# Fitting an antibody to a lysine-rich site on a DUF302 protein

A lysine-rich surface poses a double problem: each side chain ends in a well-hydrated positive charge, yet its hydrocarbon stem offers a place to pack. An antibody Fv faced such a surface, formed mostly by helices and loops, on a DUF302 domain-containing protein from Gammaproteobacteria. All structures and binding effects here came from calculation rather than experiment.

Target: MKETADRFEEIAKSKGLTLFARIDHQKNASKVDLELRPTEVIIFGNPKVGTPLMQCAQEVAIDLPQKVLVTEDSNKKVWLSYNDPNYLVERHAINGCDEVIKKISGVLSKLSEATVAKTKS

Starting Fv: VH: EVQLVESGGGLVQPGGSLRLSCAASGFTLTDYNIHWVRQAPGKGLEWIGEINPEILYTNVHEKFKDRFTISVDKAKNSAYLQMNSLRAEDTAVYYCTRQEPWWGDPYPLDVWGQGTLVTVSS VL: DIQLTQSPSSLSASVGDRVTITCRASESLILAGEDSLQWYQQKPGKAPKLLIYAADNLESGVPSRFSGSGSGTDFTLTISSLQPEDFATYYCQQDIYGLTFGQGTKLEIK

A model of the two together, with the target as the first chain:
């Protein structure tokens, strides 16, 4: 679990992106004596991508920057999840930003695949 | 015109130190990742490490991590390679090169400096 | 580290010949449907120059006699009609997991 989250962060940084925050929901739950399986949100981005999207629909800012979710389920299986950026188009009625949405989708796909891939060496 | 220029190479004795500079012009350094690559005489290209100058993230290959450090000076629009405890096998031409972040199109090493020669010899 | 192995290590050819250089990766270089493999040309005393990016895309200003092909682990650089200025060393490069160059292929005039 922590290894997957750390790998995502390292890859994002090495590929020119900014890490804004890592939110450890399990740690926060334990502060109030509640149990939660490992659950962490990683918030990342670049203003050069996010700003054009907000120019199309300012309200989309409530859903930015982009983020991924890293979880461990009851079977100890680790998941890396993210929202399909097209959901932003529906939610905020975005028009005229198809290229920016495509770029965001591509980055999420590449980072996710790189994070879960195994390296032989 | 987009350009990278290395400087600071020269002759140094084993165990010595040297700082190489990589000056960027025609673009803002913090918009790109910067890499250092070296080439020993008659040999191939060897990656040394990289820096994401916007967030000051560095990644140096394990082979060099204990002797080489990468840094930037945003005000001078320049990156640096600090080399310590130099050895004869560090004799090479040292290049800096830039790479577009993943938020753009494919991200090749599209601009290279001319290289600066470092010779480590007693 | 991902290993990139070029073949051949050197070759001799004449002006006008068709030349093929291969690069084999120890792991697939595909991410989200794209191959992360580049080709560079380097002449003696000069910095490398980008020729091909993402396996088959020709860099602006590079002559159309250069082409790239292949996918996954096997890649090819082709020069369709060799010119005098094409005698150089050629490198493949990946940047998915770290940054790695092939060992180089030296192309010499016969």
């Amino acid at each position: 679990m922590k290894e997957t989250a750390d790998r995502f962060e390292e890859i994002a940084k090495s590929k020119g992106l900014t890490l804004f925050a890592r939110i450890d929901h399990q740690k926060n739950a334990s502060k109030v004596d509640l149990e939660l399986r490992p659950t962490e949100v990683i918030i990342f981005g670049n203003p050069k991508v996010g700003t054009p999207l907000m120019q199309c629909a300012q309200e989309v800012a409530i859903d930015l920057p982009q983020k991924v979710l890293v979880t461990e389920d009851s079977n100890k299986k680790v998941w890396l999840s993210y929202n399909d950026p097209n959901y932003l188009v529906e939610r905020h009625a975005i028009n005229g930003c198809d290229e920016v949405i495509k770029k965001i989708s591509g980055v999420l796909s590449k980072l996710s695949e790189a994070t879960v891939a195994k390296t032989k060496s | 015109e987009v350009q990278l220029v290395e400087s600071g190479g020269g002759l140094v004795q084993p165990g010595g130190s040297l700082r190489l500079s990589c000056a960027a012009s025609g673009f803002t350094l913090t918009d790109y990742n910067i890499h250092w690559v070296r080439q020993a005489p008659g040999k191939g290209l060897e990656w040394i490490g990289e820096i994401n100058p916007e967030i000051l993230y560095t990644n140096v290959h394990e082979k060099f991590k204990d002797r080489f450090t990468i840094s930037v000076d945003k005000a001078k629009n320049s990156a640096y390679l600090q080399m310590n405890s130099l050895r004869a096998e560090d004799t090479a031409v040292y290049y800096c090169t830039r790479q577009e972040p993943w938020w753009g199109d494919p991200y090749p090493l599209d601009v290279w400096g001319q290289g600066t020669l470092v010779t480590v010899s007693s | 580290d991902i290993q990139l192995t070029q073949s051949p290590s050197s070759l001799s050819a004449s002006v006008g010949d068709r030349v093929t250089i291969t690069c084999r990766a120890s792991e697939s270089l595909i991410l989200a449907g794209e191959d992360s493999l580049q080709w560079y040309q380097q002449k003696p005393g000069k910095a490398p120059k980008l020729l091909i990016y993402a396996a088959d895309n020709l860099e602006s200003g590079v002559p159309s006699r250069f082409s790239g092909s292949g996918s996954g682990t096997d890649f090819t650089l082709t020069i369709s009609s060799l010119q005098p200025e094409d005698f150089a060393t050629y490198y493949c490069q990946q940047d998915i997991y770290g940054l790695t160059f092939g060992q180089g292929t030296k192309l010499e005039i016969k």

Binder residues carry H: or L: for the heavy or light chain, and target residues have no prefix. Numbering is sequential along each chain. Each step edited the template, the best design so far, and was compared with it.

## 1. Edits in CDR-H2, L1 and L3

With H:I55L + L:L31W + L:D95R, predicted affinity fell sharply. No reliable binding geometry emerged. H:Ile55 had rested on Lys13, L:Leu31 on Lys110, Glu113 and Ala114, and the backbone of L:Asp95 had hydrogen-bonded to Lys15. Tryptophan may have crowded the helix, or arginine repelled Lys15.

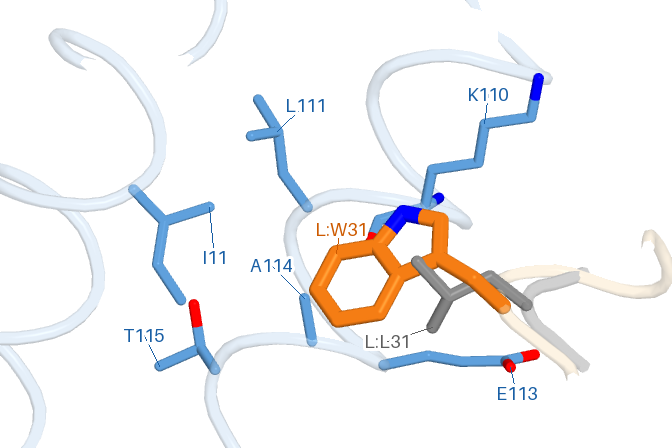
L:L31W overlaid on the template's pose near Lys110, Glu113 and Ala114, with the old side chain gray, the new one orange and target residues blue. Dashes in these pictures mark polar contacts in a single prediction; the text counts only contacts that most of the models share.

## 2. Edits in CDR-H2 and L1

H:N52D + H:Y57K + L:I30V had a strongly negative predicted effect. The placement became uncertain. H:Asn52 had hydrogen-bonded to the Lys13 backbone, and aspartate lacks its donor group. H:Tyr57 had bonded to Glu10 and covered Lys13 and Ser14, while L:Ile30 only grazed Glu113.

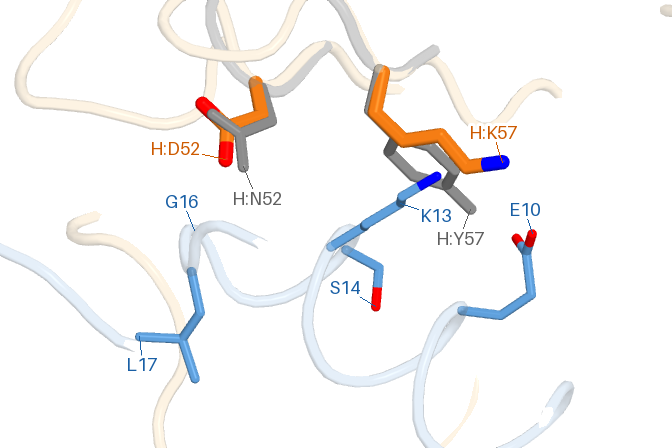
H:Y57K + H:N52D overlaid on the template's pose near Glu10, Lys13 and Gly16.

## 3. Edits in CDR-H2 and H3

Predicted affinity dropped steeply with H:E50S + H:Y57W + H:W103Y. H:Glu50 had brushed Ser14, and H:Trp103 had lain against Asn46, Lys48 and Val49. Both aromatic positions kept rings, and without a trustworthy pose the contacts offered no explanation.

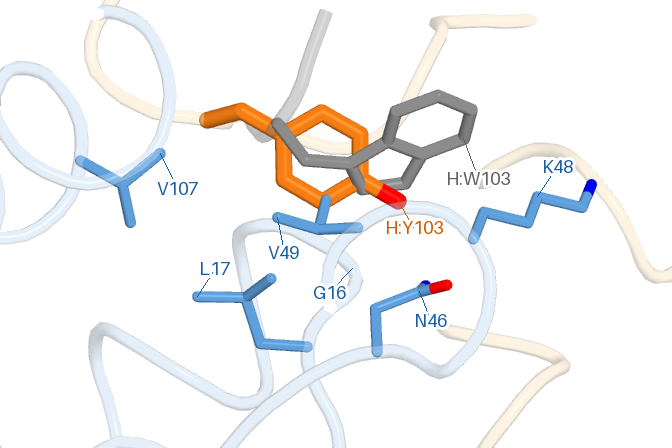
H:W103Y overlaid on the template's pose beside Asn46, Lys48 and Val49.

## 4. Edits in CDR-H2, H3 and L1

For H:Y57L + H:W102D + L:I30L, the predicted effect was very negative. The complex could not be modelled dependably. H:Trp102 had packed against Lys15, Lys110 and Leu111, with a backbone-to-backbone bond to Lys15. Aspartate matched the lysines' charge but probably could not replace that broad nonpolar face.

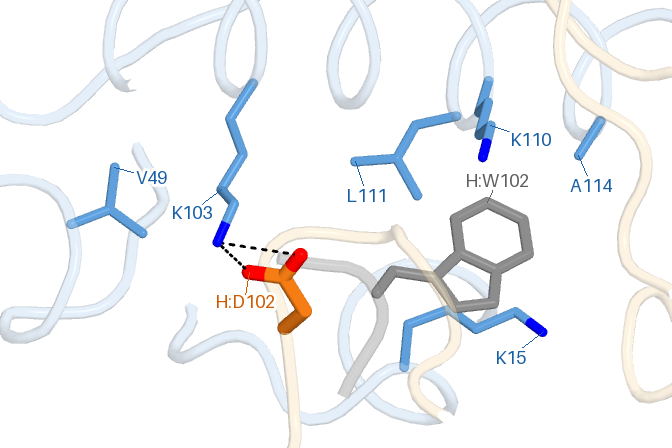
H:W102D among Lys15, Lys110 and Leu111.

## 5. Edits in CDR-H3 and L1

With H:E100I + H:W103Y + L:S36I, predicted affinity rose, and the variant became the template. H:Tyr103 kept tryptophan's three partners, reached Leu17 and hydrogen-bonded to Asn46, plausibly suiting this partly polar patch. Neither other position touched the target steadily, before or after. Since H:W103Y also appeared in step 3, the accompanying edits evidently mattered.

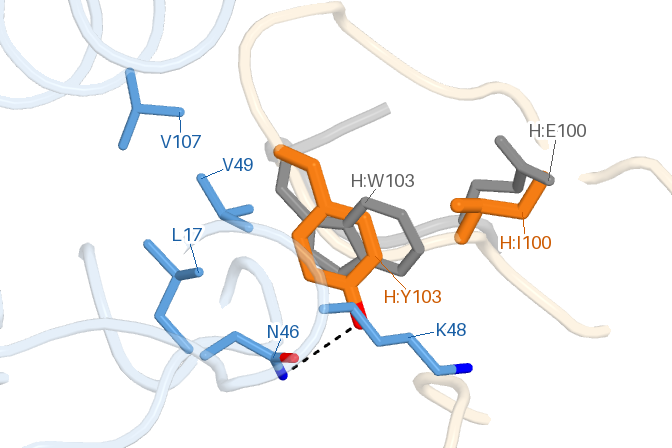
H:W103Y + H:E100I, with Leu17, Asn46, Lys48 and Val49.

## 6. Edits in CDR-H2 and H3

H:N52D + H:W102R + H:D105E lowered predicted affinity greatly. No convincing pose remained. H:Asn52 had been bonding to the backbones of Lys13 and Leu17, whereas H:Asp105 had scarcely reached Lys103. Arginine replaced the ring between Lys15 and Lys110 with a positive charge, probably a poor exchange.

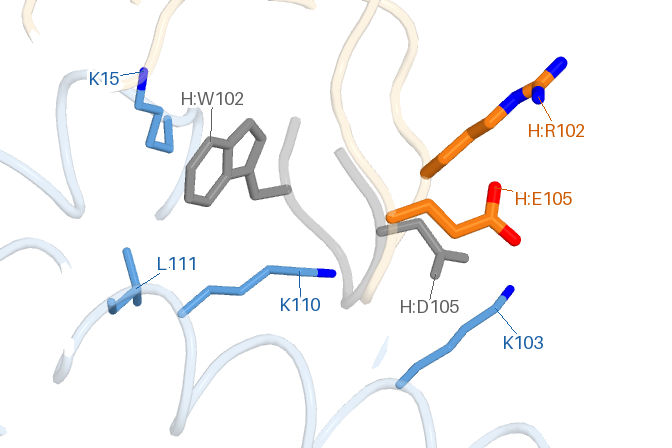
H:W102R + H:D105E overlaid on the template's pose near Lys15, Lys103 and Lys110.

## 7. Edits in CDR-H3, L1 and L3

A large predicted loss followed H:P101L + L:A32V + L:I96Q. The binding geometry was unresolved. H:Pro101 had sat against Gly16, and L:Ala32 against Ser109 and Lys110, its backbone bonded to Glu113. Such close approaches may have left little room for larger side chains. L:Ile96 had only skimmed Lys15.

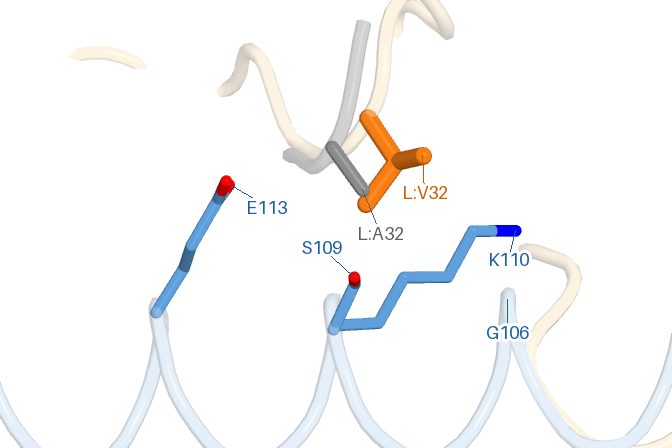
L:A32V beside Ser109, Lys110 and Glu113.

## 8. Edits in CDR-H3, L1 and L3

The predicted effect of H:Y103L + L:L31F + L:I96E was strongly negative. The Fv found no well-defined position. Leucine could not supply the side-chain bond that H:Tyr103 had made to Asn46, and phenylalanine, like tryptophan earlier, may have been too bulky in place of L:Leu31.

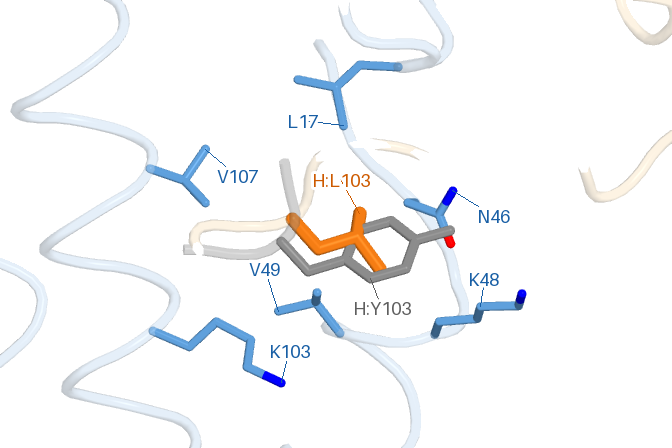
H:Y103L near Leu17, Asn46 and Val49.

## 9. Edits in CDR-H2, H3 and L3

H:I55K + H:Y103I + L:D95Y sent predicted affinity far down. The pose was again unreliable. H:Ile55 had packed against Lys13 and Thr18, so lysine there risked repulsion. The other edits removed a ring beside Asn46 and an acid near Lys15.

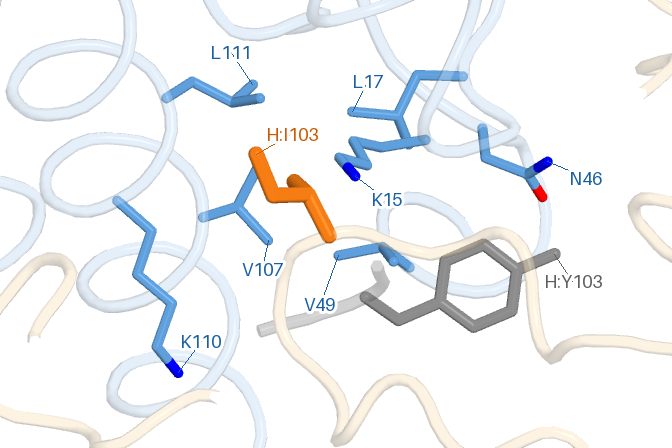
H:Y103I overlaid on the template's pose near Leu17, Asn46 and Val49.

## 10. Edits in CDR-H2 and H3

H:Y57W + H:Q99Y + H:G104N had a positive predicted effect and was carried forward. H:Trp57 still covered Lys13 and Ser14, though the Glu10 hydrogen bond disappeared. H:Tyr99 reached Lys15, where glutamine had made no steady contact, and H:Asn33 gained a bond to the Lys13 backbone. H:Asn104 lost glycine's faint contacts. Rings against lysine stems may have helped, but no edit was isolated.

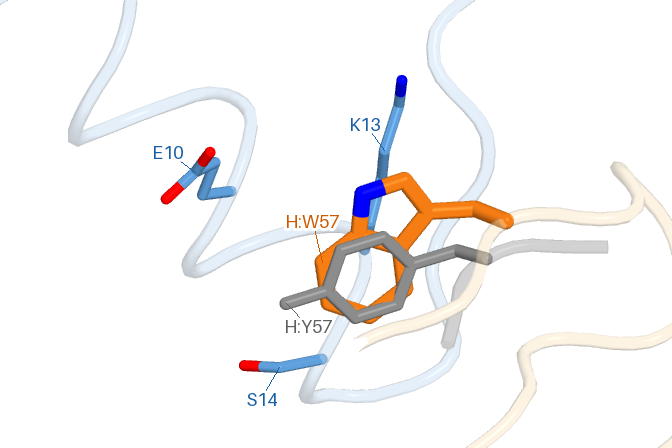
H:Y57W beside Glu10, Lys13 and Ser14.

## 11. Edits in CDR-H1 and H3

Predicted affinity fell with H:N33M + H:W102Y + H:Y103I. Methionine packed along Ser14 to Gly16 but lacked asparagine's bonds to the Lys13 and Ser14 backbones. H:Ile103 lost Leu17 and the Asn46 bond, and the H:Glu50 and H:Tyr99 contacts vanished. H:Tyr102 kept all of tryptophan's contacts, suggesting that the cost lay elsewhere.

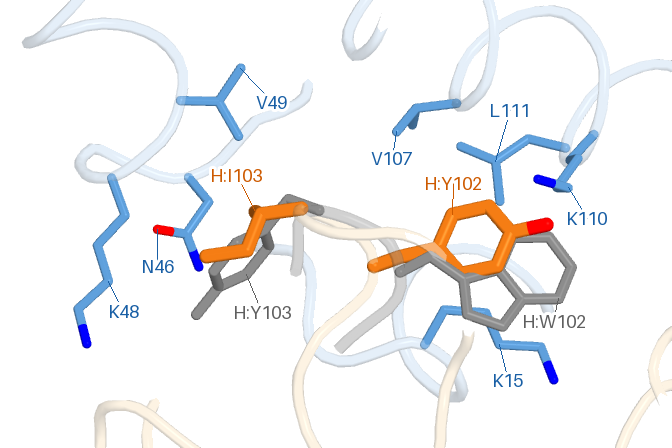
H:Y103I + H:W102Y near Lys15, Asn46, Val49 and Lys110.

## 12. Edits in CDR-H1, H2 and H3

H:N33A + H:N52Y + H:Y99Q caused a steep fall in predicted affinity. Both asparagines' bonds to the target backbone went, as did the H:Trp102 backbone bond and the packing of H:Glu50, H:Tyr99 and H:Pro101. H:Tyr52 leaned on Lys15 and Gly16, and H:Asp105 paired with Lys110, but these gains apparently could not replace the hydrogen-bond network.

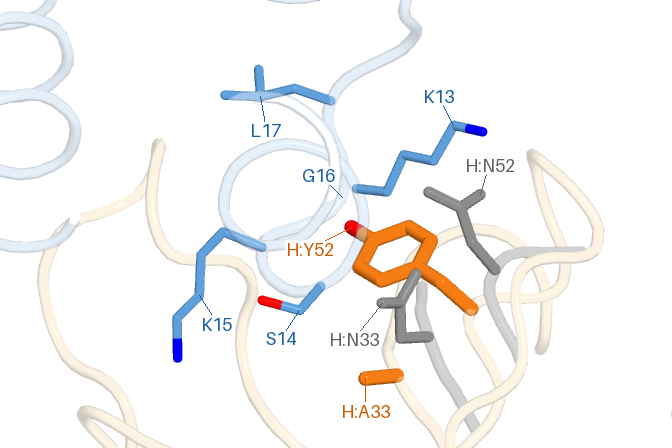
H:N52Y + H:N33A along Lys13 to Leu17.

## 13. Edits in CDR-H3 and L3

For H:P101F + H:Y103H + L:Y97G, the predicted effect was negative. H:Phe101 left proline's place at Gly16 for Lys15, Val107, Lys110 and Leu111, while H:His103 abandoned tyrosine's patch and merely grazed Lys103. Glycine gave up the packing of L:Tyr97 on Ala114 and Lys118. H:Trp102 and L:Asp95 both lost their bonds to Lys15, suggesting a shifted interface.

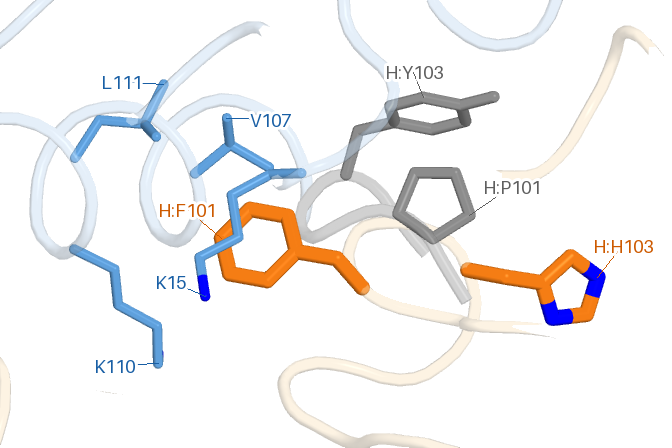
H:Y103H + H:P101F near Lys15, Val107 and Lys110, with the template overlaid on the new pose.

## 14. Edits in CDR-H2, H3 and L1

With H:E50Y + H:Y99N + L:I30L, predicted affinity fell a long way. No credible pose was obtained. H:Glu50 had packed against Ser14 and H:Tyr99 against Lys15. As in step 3, removing the glutamate accompanied a large loss, perhaps because its charge suited the nearby lysines.

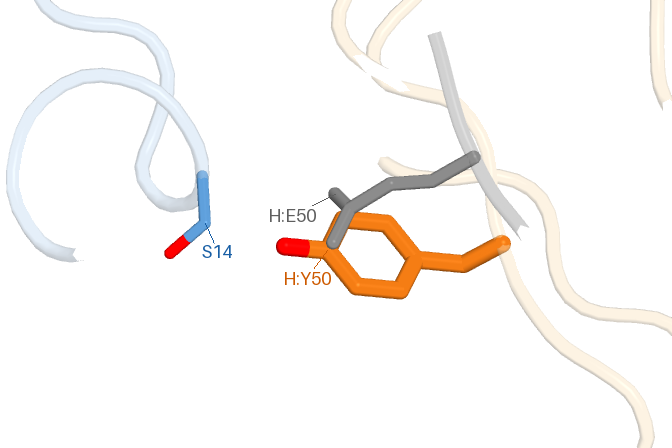
H:E50Y beside Ser14.

## 15. Edits in CDR-H2, H3 and L1

H:I55D + H:Y107E + L:I30R raised predicted affinity and gave a new template. H:Asp55 kept isoleucine's packing on Lys13 and added a salt bridge, though it lost Thr18. H:Glu107, like the tyrosine it replaced, made no steady contact, and L:Arg30 still only brushed Glu113. H:Tyr103 traded Lys48 for Phe44, Gly45 and Ile104. Both charge pairing and this repacking may have contributed.

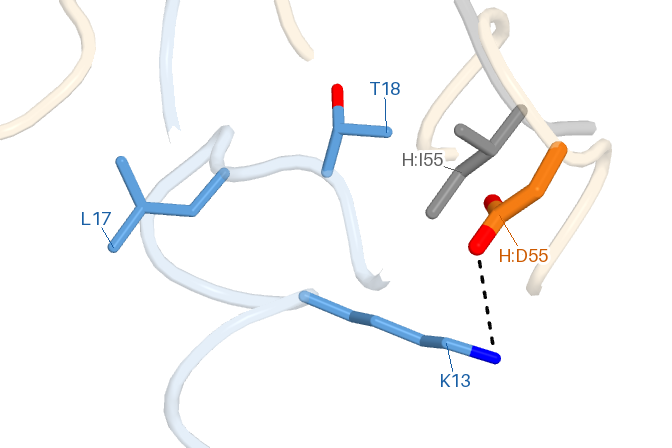
H:I55D near Lys13, Leu17 and Thr18.

## 16. Edits in CDR-H1, L1 and L3

The predicted effect of H:N33G + L:E34G + L:Y97F was negative. The glycines erased the bonds of H:Asn33 and the salt bridge from L:Glu34 to Lys110. L:Phe97 kept its packing and added Ala117, but lacked the hydroxyl to bond to the Ala114 backbone. H:Asp55 also lost Lys13. New bonds from H:Glu50 to Ser14 and H:Tyr99 to Lys15 apparently did not compensate.

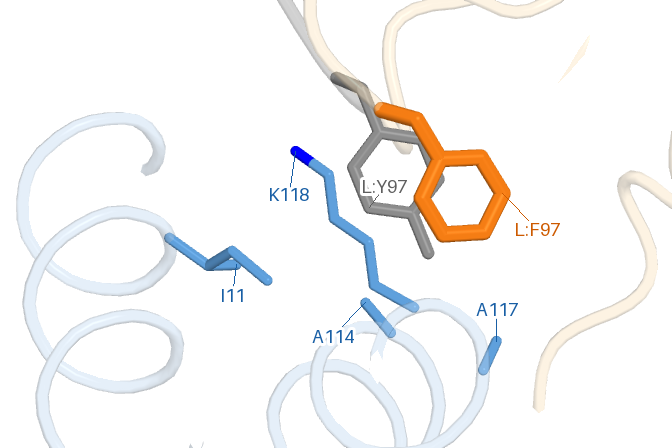
L:Y97F beside Ala114, Ala117 and Lys118.

## 17. Edits in CDR-H3 and L3

Predicted affinity declined with H:Y103K + H:N104A + L:D95I. Of tyrosine's broad patch, H:Lys103 retained only Val49, the likeliest cost. H:Ala104 packed against Lys103, its backbone bond moving from that residue to Lys110. L:Ile95 preserved the Lys15 bond, which needed only backbone.

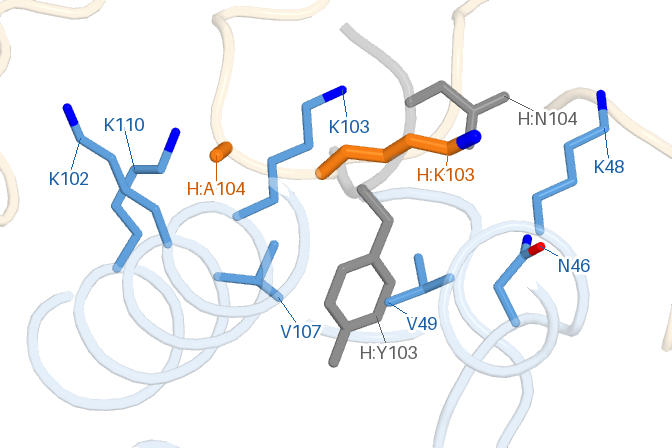
H:Y103K + H:N104A near Val49, Lys103 and Lys110.

## The resulting design

The best design came from step 15 and combined the edits of steps 5, 10 and 15. Its predicted affinity was far above that of the starting Fv, and its interface was modelled with moderate confidence.

Final Fv: VH: EVQLVESGGGLVQPGGSLRLSCAASGFTLTDYNIHWVRQAPGKGLEWIGEINPEDLWTNVHEKFKDRFTISVDKAKNSAYLQMNSLRAEDTAVYYCTRYIPWYNDPEPLDVWGQGTLVTVSS VL: DIQLTQSPSSLSASVGDRVTITCRASESLRLAGEDILQWYQQKPGKAPKLLIYAADNLESGVPSRFSGSGSGTDFTLTISSLQPEDFATYYCQQDIYGLTFGQGTKLEIK

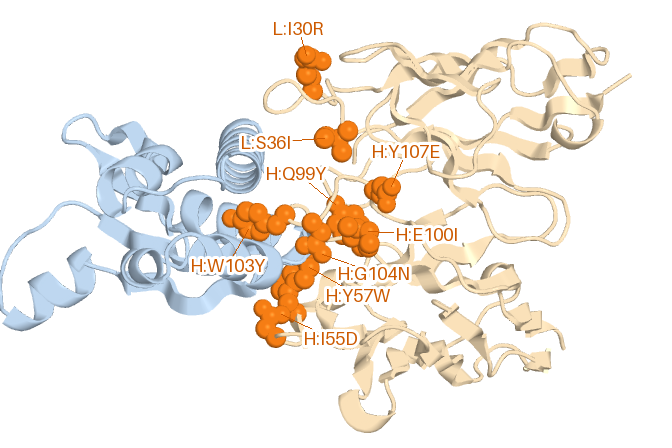
The final complex, with the target pale blue, the binder pale orange and side chains that differ from the start as orange spheres.

## What this target wants

The predictions favored hydrogen bonds to the target backbone from Lys13 to Leu17, supplied by the amides of H:Asn33 and H:Asn52 and the main chain of H:Trp102. They favored rings against lysines, with H:Trp57 on Lys13, H:Tyr99 on Lys15 and H:Trp102 between Lys15 and Lys110. H:Tyr103 suited the largely nonpolar patch around Leu17, Val49 and Ile104, and L:Tyr97 offered Ala114 both a ring and a hydroxyl. Acids fitted at H:Asp55 and L:Glu34, paired with Lys13 and Lys110.

The predictions disfavored replacing either asparagine or H:Glu50, putting a charge in place of H:Trp102, exchanging H:Tyr103 for an aliphatic or basic residue, and enlarging H:Pro101, L:Leu31 or L:Ala32. Because every step combined edits, each of these preferences remained an inference.